# An antibody Fv at the surface of a DUF3143 protein

The starting design is an antibody Fv modelled against a DUF3143 domain-containing protein from Cyanobacteriota.

Target sequence: MATLPPAPTPLYNHPLPALEAWLRQLGASQSRSNVAHWDLHRPEWSARIEMEVEELRVSWHQEGRTTARQFPYGLSRADVEAAILAGP

Starting design: VH: QVQLVQSGAEVKKPGSSVKVSCKASGGDLSHLLFSWVRQAPGQGLEYLGWIDLYDGDTKYNEKFKGRVTITADKSTSTAYMELSSLRSEDTAVYYCARTKPLMGPYGGSIDYWGQGTMVTVSS VL: DVVMTQSPLSLPVTLGQPASISCRSSQSLVNIYGLTLLYWFQQRPGQSPRRLIYKASNLDSGVPDRFSGSGSGTDFTLKISRVEAEDVGVYYCMQAIQEPPTFGQGTKLEIK

Modelled complex:
Amino acid sequence: MATLPPAPTPLYNHPLPALEAWLRQLGASQSRSNVAHWDLHRPEWSARIEMEVEELRVSWHQEGRTTARQFPYGLSRADVEAAILAGP
Amino acid sequence: QVQLVQSGAEVKKPGSSVKVSCKASGGDLSHLLFSWVRQAPGQGLEYLGWIDLYDGDTKYNEKFKGRVTITADKSTSTAYMELSSLRSEDTAVYYCARTKPLMGPYGGSIDYWGQGTMVTVSS
Amino acid sequence: DVVMTQSPLSLPVTLGQPASISCRSSQSLVNIYGLTLLYWFQQRPGQSPRRLIYKASNLDSGVPDRFSGSGSGTDFTLKISRVEAEDVGVYYCMQAIQEPPTFGQGTKLEIK
């Protein structure tokens, strides 16, 4: 069982396999067309998570509306996870 | 607007040490790295290392192993670079640079540079 | 360390004419997600470096659109469509794919 760094660890201190494991643990699926893109589906909304060079970008889609945020990789995994799961 | 203000020029003798400061102000600095890069007269750019101002984590260029120490004072938003056992070839302008951390174990994205600090090593 | 090689090292250009600077890396600068970790900096005489281009081709804020970057893998080019007097200086490429970040030797652009 792969162990993630502790939750307060900044995202930049996660090896790429750990970031991918984290997104899978959230329930996200890696896009077939772009391996840096991850899709997360929830009953009330869906999200696209994009692993960009300087930031993690999240777009939430709910009832025809889109909300987006950027998360610098200096933020902790715990904070980013909570923000993603809070939804739009 | 971000500002990086470095300490003044220094003249040092071989065998001594120098400590250069870099005070950051403006914008949100809590999730950024601070890199040190030097430029010998008429030469190119050479990377020394970085510090995460938030938790004190550091990374050094192995070329400078044992001679460079990078520290920070979070309360004053100031990074420091100390180079020991100085030699004449250490004569250079020393820059601090704001650096955005990248995804994974890659190096940082340098996006803004301080004014530089001239360090001259001569007998 | 990743070796970055620039050419030419000296580039005299007539005002208003185009300029082209080459940067070659000893290994690919493209990560597993297809992102290119190649940067260009400008250092005007007596000044500290300034970032021009990130991710090989993206212009930084406030950089004139006469600058452009292109390339992939190990071969990259910085172009200036029409050189102006303020473009005098030394241009450096930098890789961020592997620690430590490394720079090319620099290309000195001069008006002839």
């Amino acid at each position: 069982m792969a162990t993630l760094p502790p939750a307060p660890t900044p995202l930049y201190n996660h090896p790429l396999p750990a970031l991918e494991a984290w997104l899978r643990q959230l329930g996200a699926s890696q896009s077939r067309s772009n391996v840096a893109h991850w899709d997360l589906h929830r009953p009330e909304w869906s999200a696209r998570i994009e692993m960009e060079v300087e930031e993690l970008r999240v777009s939430w889609h709910q009832e025809g509306r889109t909300t987006a945020r950027q998360f610098p990789y200096g933020l902790s995994r715990a904070d980013v996870e909570a923000a993603i799961l809070a939804g739009p | 607007q971000v500002q990086l203000v470095q300490s003044g020029a220094e003249v040092k003798k071989p065998g001594s040490s120098v400590k250069v400061s870099c005070k950051a102000s403006g914008g949100d600095l809590s999730h950024l790295l601070f890199s040190w890069v030097r430029q010998a007269p008429g030469q190119g750019l050479e990377y020394l290392g970085w510090i995460d101002l938030y938790d004190g984590d550091t990374k050094y260029n192995e070329k400078f192993k044992g001679r460079v120490t990078i520290t920070a004072d979070k309360s004053t938003s100031t990074a420091y670079m100390e180079l020991s056992s100085l030699r004449s070839e250490d004569t250079a302008v020393y820059y601090c640079a704001r650096t955005k951390p990248l995804m994974g174990p890659y190096g940082g994205s340098i996006d803004y540079w301080g004014q530089g600090t001239m360090v001259t090593v001569s007998s | 360390d990743v070796v970055m090689t620039q050419s030419p090292l000296s580039l005299p250009v007539t005002l208003g004419q185009p300029a082209s600077i080459s940067c070659r890396s000893s290994q690919s600068l493209v990560n597993i997600y297809g992102l290119t970790l190649l940067y260009w900096f400008q250092q005007r005489p007596g000044q500290s470096p300034r970032r021009l281009i990130y991710k090989a081709s993206n212009l930084d804020s406030g950089v004139p659109d006469r600058f452009s970057g292109s390339g992939s893998g190990t071969d990259f080019t910085l172009k200036i469509s029409r050189v102006e007097a303020e473009d005098v200086g030394v241009y450096y490429c930098m890789q961020a794919i592997q620690e430590p970040p490394t720079f090319g030797q620099g290309t000195k652009l001069e008006i002839k």

Every structure and binding outcome here is computed from a model of the interface, and none is measured. Numbering runs sequentially along each chain, without an antibody numbering scheme. Antibody residues are marked heavy or light.

In CDR-H3, heavy M103 lies against target L16, M51 and Y73 and forms a backbone hydrogen bond with target V53. Heavy L33, D52 and P101 gather around target Y12. In CDR-L1, light Y33 hydrogen-bonds to target E20. Heavy K100 and light R51 form salt bridges with target E54, as light K55 does with target E52.

## Around the CDR loops

What happens with heavy H31A and heavy Y106D?

Prediction: The pair is expected to hurt. In the baseline, the best design so far, heavy H31 in CDR-H1 rests on target G74, and heavy Y106 in CDR-H3 covers target L16. Removing both rings and putting a charge near a leucine plausibly costs packing, but the variant cannot be placed reliably, so its contacts are unknown.

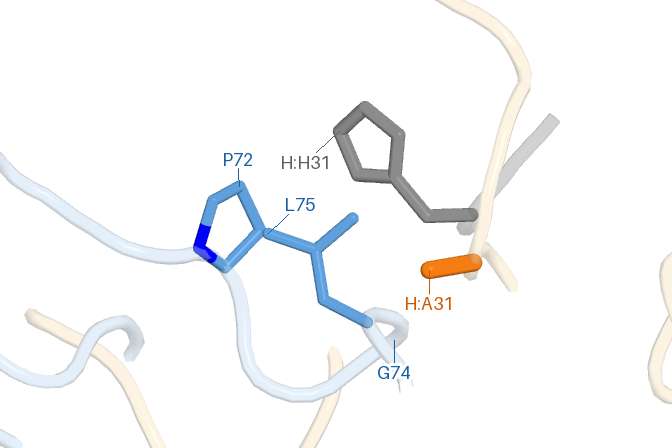
Heavy H31A is overlaid on the baseline pose, with the old side chain gray, the new one orange, and target P72, G74 and L75 blue. The close-ups each come from a single predicted structure, whose polar contacts are dashed; the discussion ignores those that don't recur across predictions.

How do heavy P101F and light Y33F fare together?

Prediction: This variant is predicted to bind worse, and its pose is uncertain. Heavy P101 normally touches target Y12, and phenylalanine there adds bulk while freeing the backbone. At light 33, it lacks the hydroxyl that bonds to target E20. Either change could be responsible.

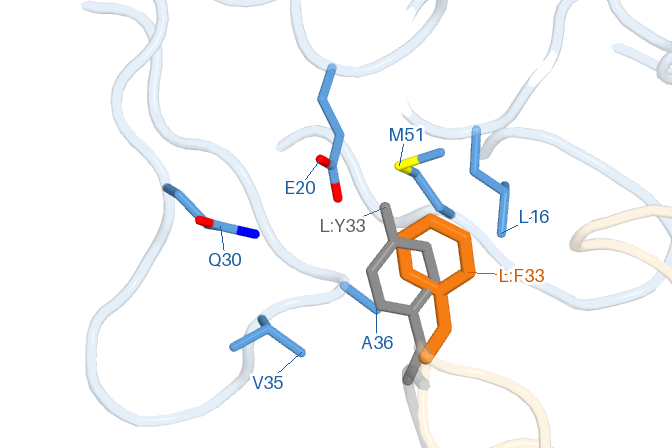
Light Y33F is overlaid on the baseline pose near target E20, V35, A36 and M51.

What about heavy L33R with light Y33L?

Prediction: Predicted affinity falls. A charged side chain replaces the leucine against target Y12, while the light chain gives up the tyrosine that reaches target E20, V35, A36 and M51. With no dependable pose, the two effects cannot be separated.

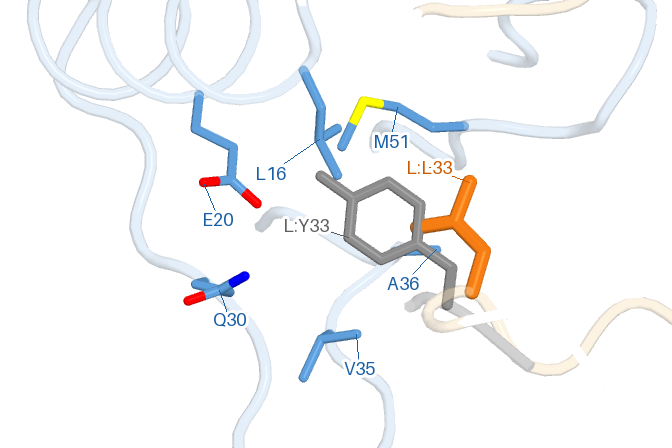
Light Y33L is shown with target E20, V35, A36 and M51.

What does heavy D55V do?

Prediction: The mutation is computed to be favorable and enters the baseline. This CDR-H2 aspartate only grazes target P10 and Y12, and valine grazes just P10. Elsewhere, heavy K100 loses its packing against target E54 but keeps the salt bridge. A neutral residue may suit this fairly nonpolar edge, though the contacts do not explain the gain.

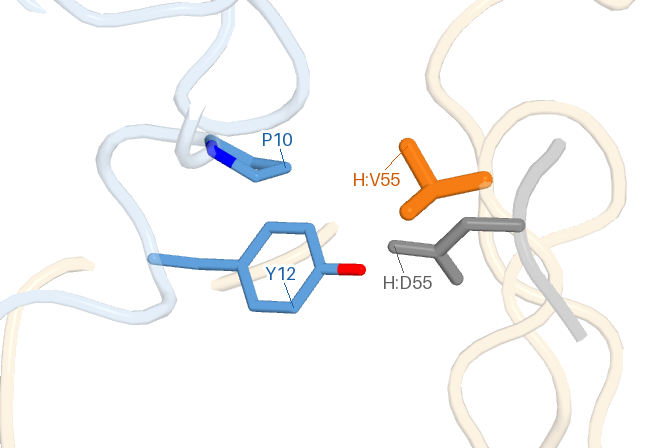
Heavy D55V is shown beside target P10 and Y12.

## CDR-H3 and its neighbours

How does the design respond to heavy S109H?

Prediction: It is predicted to bind worse. The baseline serine touches target E54 and hydrogen-bonds to it. Histidine can also donate a hydrogen bond, but its ring may not fit where a small hydroxyl does. No reliable pose is available to check this.

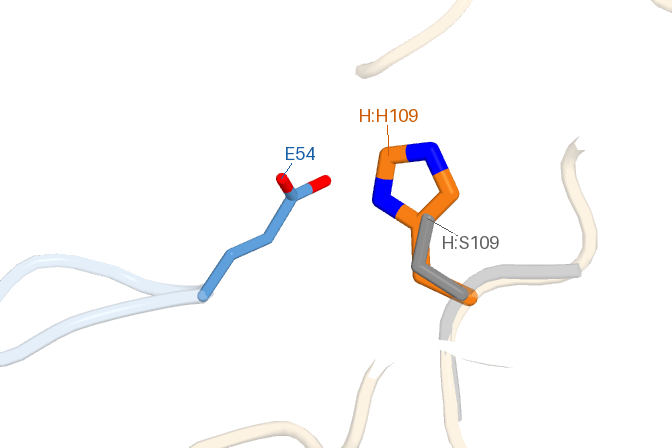
Heavy S109H is shown with target E54.

What follows from heavy M103P?

Prediction: The change is computed to be unfavorable. Proline still touches target L16 and Y73, but loses target M51 and the backbone hydrogen bond to target V53. It is short and has no amide hydrogen, which probably accounts for those losses. Packing against target E54 also passes from heavy L102 to heavy K100.

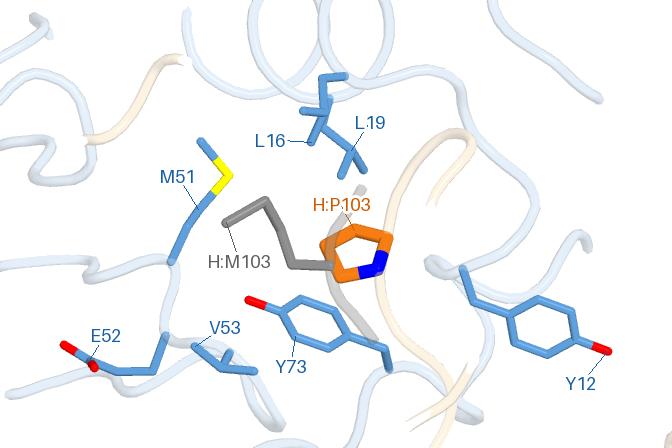
Heavy M103P is shown among target L16, M51, V53 and Y73.

And heavy P101H?

Prediction: Predicted affinity falls sharply. Proline lies against target Y12, whereas the histidine variant has no trustworthy placement. Together with the earlier trial containing phenylalanine here, this suggests that the loop needs a compact, rigid residue at this position.

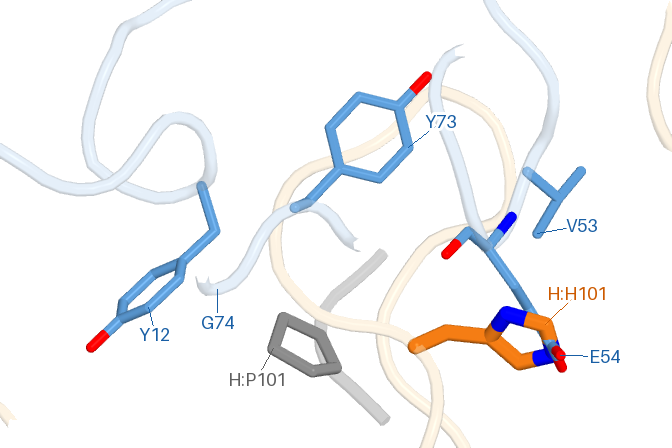
Heavy P101H is overlaid on the baseline pose near target Y12, E54 and Y73.

What comes of pairing heavy D57N with light L35Y?

Prediction: The pair is expected to help, and both mutations are carried forward. In CDR-H2, heavy 57 switches its hydrogen bond from target N13 to Y12. In CDR-L1, leucine touches only target V53, while tyrosine also lies against target E52 and hydrogen-bonds to E52 and the backbone of target M51. A ring with a polar tip seems well suited to this mixed surface, although the trial isolates neither mutation.

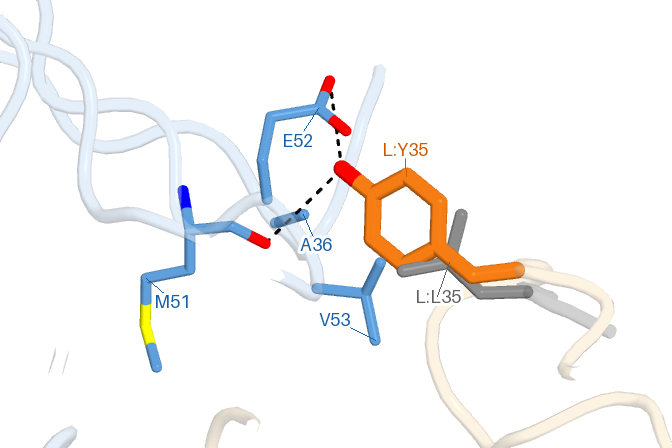
Light L35Y is shown with target A36, M51, E52 and V53.

How do heavy K100R and heavy M103W perform?

Prediction: The variant is predicted to bind far worse. Arginine keeps the charge that pairs with target E54 but changes its geometry. Tryptophan puts a broad, stiff ring where methionine fits among target L16, M51, V53 and Y73. Crowding is plausible, but the pose is too uncertain to show it.

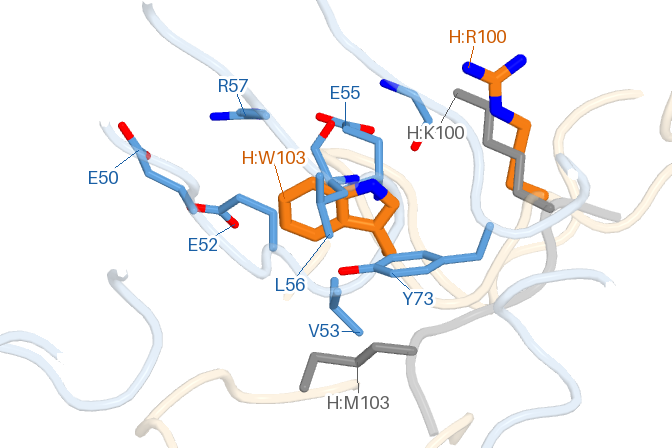
Heavy M103W and K100R are overlaid on the baseline pose near target E52, V53 and Y73.

What is the effect of heavy L102N with light Y33I?

Prediction: Together they are computed to be strongly unfavorable. Heavy N102 keeps target V53 but loses E54. Light I33 retains target A36 and M51 while giving up V35 and the hydrogen bond to E20. Heavy M103 gains contact with target E52, but heavy H31 leaves target P72, and target E54 loses both its salt bridge to heavy K100 and its packing with heavy S109. This wider disturbance may explain the size of the drop.

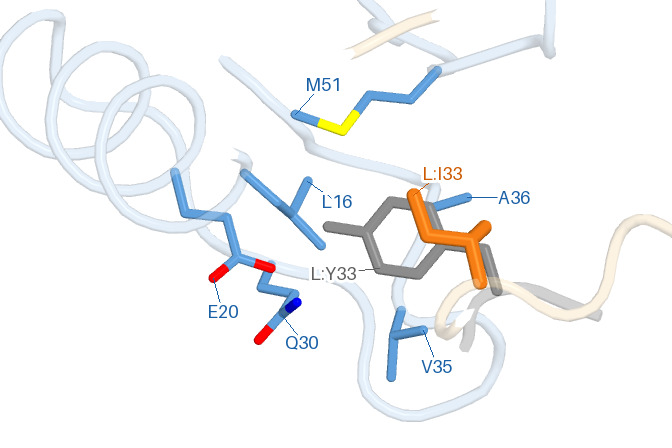
Light Y33I is shown near target E20, V35, A36 and M51.

What if heavy M103G accompanies light Y39P?

Prediction: This is expected to hurt badly, and no reliable pose emerges. Glycine removes the side chain that reaches target L16, M51, V53 and Y73. Light Y39 only brushes target E54, but proline at this end of CDR-L1 could distort the antibody's own backbone.

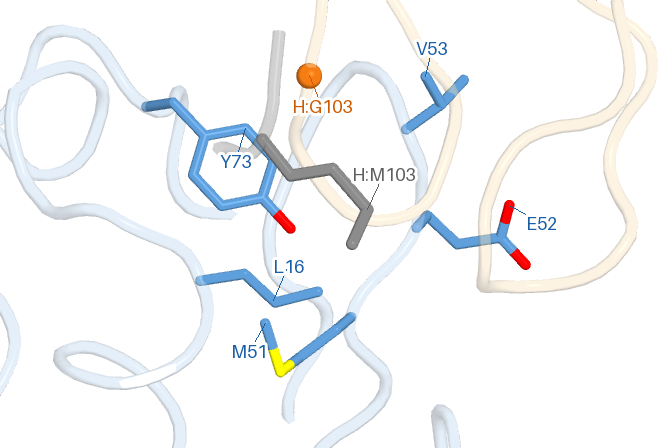
Heavy M103G is overlaid on the baseline pose among target L16, M51, V53 and Y73.

## The heavy chain around target Y12

Where do heavy W50F and heavy G104T lead?

Prediction: Predicted affinity falls. In CDR-H2, heavy W50 leans on target Y12, while the smaller phenylalanine makes no lasting contact. Heavy G104 skims target Y12, H14, L16 and L19, and threonine skims only Y12. Both mutations may loosen the fit around this stretch of the target.

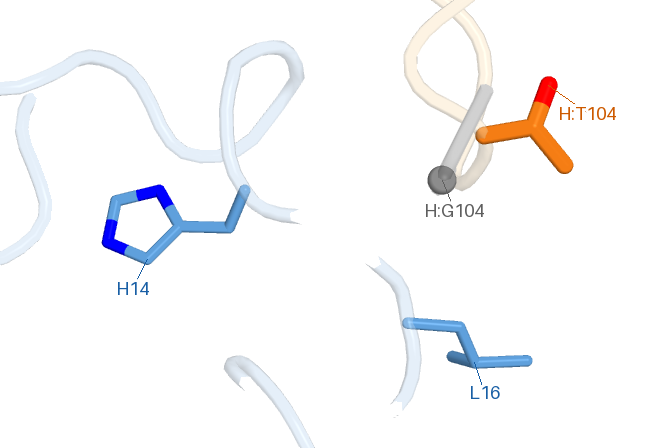
Heavy G104T is shown beside target H14 and L16.

What does heavy P105N change?

Prediction: Predicted affinity rises, and the variant becomes the baseline. This CDR-H3 proline has no persistent target contact, whereas asparagine forms a backbone-to-backbone hydrogen bond with target Y12. Since the bond uses the main chain, the benefit may come more from removing proline's constraints than from the asparagine side chain.

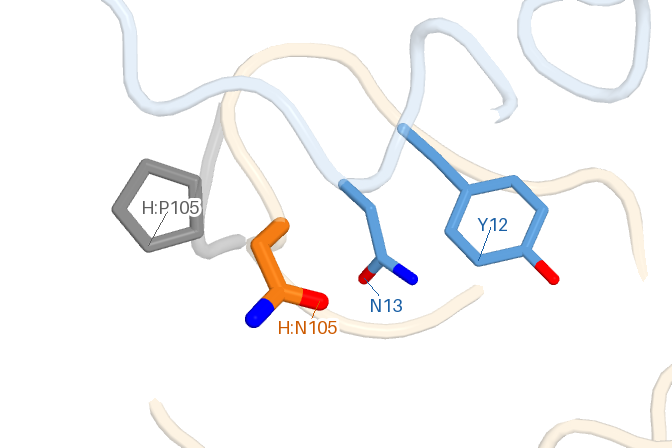
Heavy P105N is shown with target Y12 and N13.

How does heavy G104K fare?

Prediction: It is computed to be unfavorable. Lysine presses against target H14 and P15, which glycine only brushes. However, heavy M103 loses its packing and backbone bond with target V53, and light Y35 loses its bond to target M51. A side chain here seems to gain local contact by displacing more useful interactions.

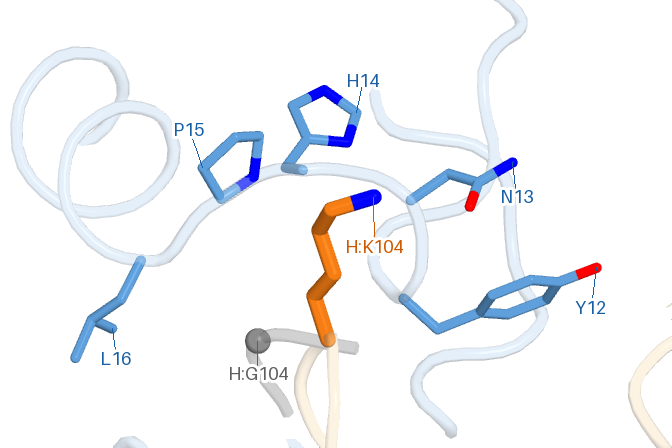
Heavy G104K is shown near target Y12, H14, P15 and L16.

What happens with heavy H31S and heavy L33M?

Prediction: This CDR-H1 pair is predicted to bind much worse. In the current baseline, heavy H31 spans target P72, G74 and L75, while serine reaches only P72. Methionine at heavy 33 hardly meets target Y12, where leucine sits firmly. Thinner packing on two target loops is a likely cause, with each mutation's share unknown.

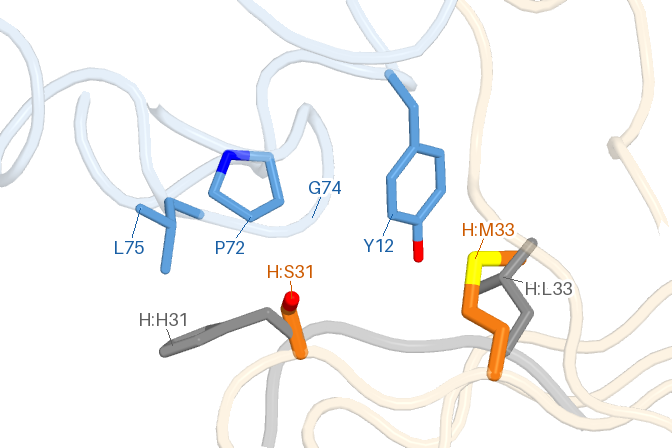
Heavy H31S and L33M are shown with target Y12, P72, G74 and L75.

## Around target L16 and E20

What does light Y33I do alone?

Prediction: It is expected to hurt. Isoleucine keeps target V35 but loses A36, M51 and the hydrogen bond to E20, suggesting that hydrophobicity cannot replace tyrosine's reach and hydroxyl. The drop is smaller than when heavy L102N accompanies it, though the baselines differ.

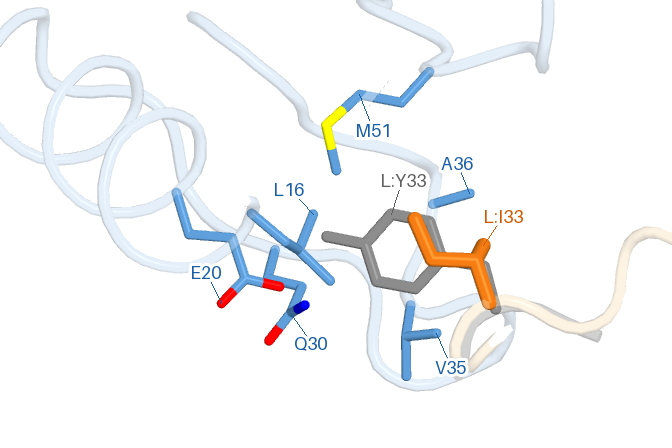
Light Y33I is shown with target E20, V35, A36 and M51.

And light Y33V?

Prediction: Valine is also predicted to bind worse than the baseline. It too holds only target V35, leaving the contacts with target E20, A36 and M51 unmade. Short, branched side chains appear unable to span this patch.

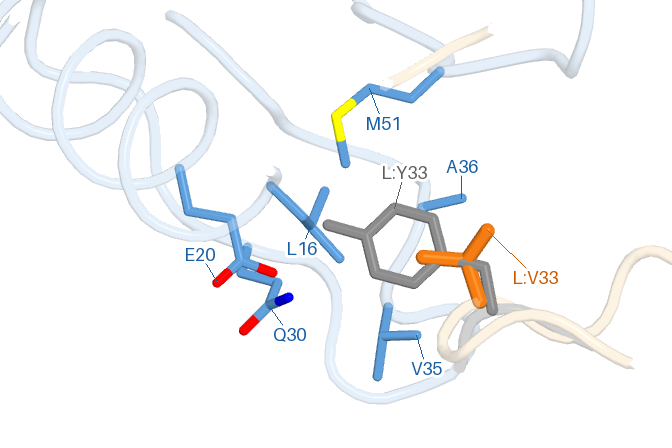
Light Y33V is shown with target E20, V35, A36 and M51.

What comes of heavy G108V with light I32S?

Prediction: The pair is computed to be favorable and joins the baseline. Heavy 108, in CDR-H3, makes no lasting target contact as either residue. Light 32 goes from resting on target L16 to merely grazing it, while neighbouring light Y33 gains packing against target E20 and a hydrogen bond to target Q30. Serine may give the tyrosine room, or valine may steady CDR-H3, but the trial cannot distinguish these possibilities.

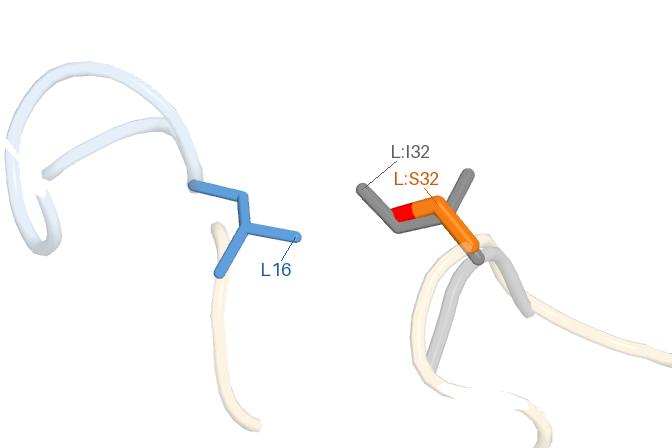
Light I32S is shown beside target L16.

## The whole interface

The best design carries heavy D55V, D57N, P105N and G108V with light I32S and L35Y. It is predicted to bind far better than the start, and its interface is modelled with confidence.

Best design: VH: QVQLVQSGAEVKKPGSSVKVSCKASGGDLSHLLFSWVRQAPGQGLEYLGWIDLYVGNTKYNEKFKGRVTITADKSTSTAYMELSSLRSEDTAVYYCARTKPLMGNYGVSIDYWGQGTMVTVSS VL: DVVMTQSPLSLPVTLGQPASISCRSSQSLVNSYGYTLLYWFQQRPGQSPRRLIYKASNLDSGVPDRFSGSGSGTDFTLKISRVEAEDVGVYYCMQAIQEPPTFGQGTKLEIK

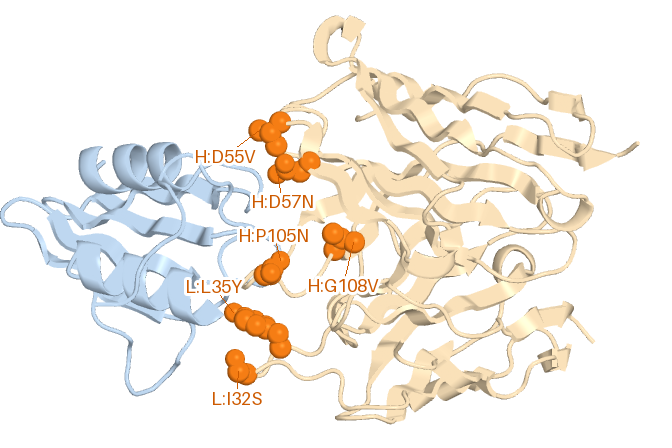
The whole complex shows the target in pale blue and the antibody in pale orange, with side chains that differ from the start as orange spheres.

The predictions favor a flexible hydrophobic side chain at heavy 103, where methionine meets target M51, V53 and Y73 and keeps its backbone bond to V53. Around it they favor compact heavy P101, nonpolar L102 and glycine at 104. Asparagine is preferred to proline at heavy 105, although its backbone bond is not among the best design's steady contacts.

On the light chain, the favored design has tyrosines at 33 and 35, combining ring packing with hydrogen bonds. The evidence is firmest for light Y33, which is tested alone. Target Y12 is enclosed by heavy L33, W50 and P101, with hydrogen bonds from heavy D52 and N57, while heavy H31 covers target P72 and L75. Acidic target E52 and E54 are met by basic heavy K100, light R51 and light K55, and by the small hydroxyl of heavy S109. At the edge, valine is preferred to aspartate at heavy 55.

The predictions argue against bulky residues at heavy 101, 104 and 109, proline at heavy 103, short aliphatic residues at light 33, and new contacts that come at the cost of the backbone bonds to target M51 and V53.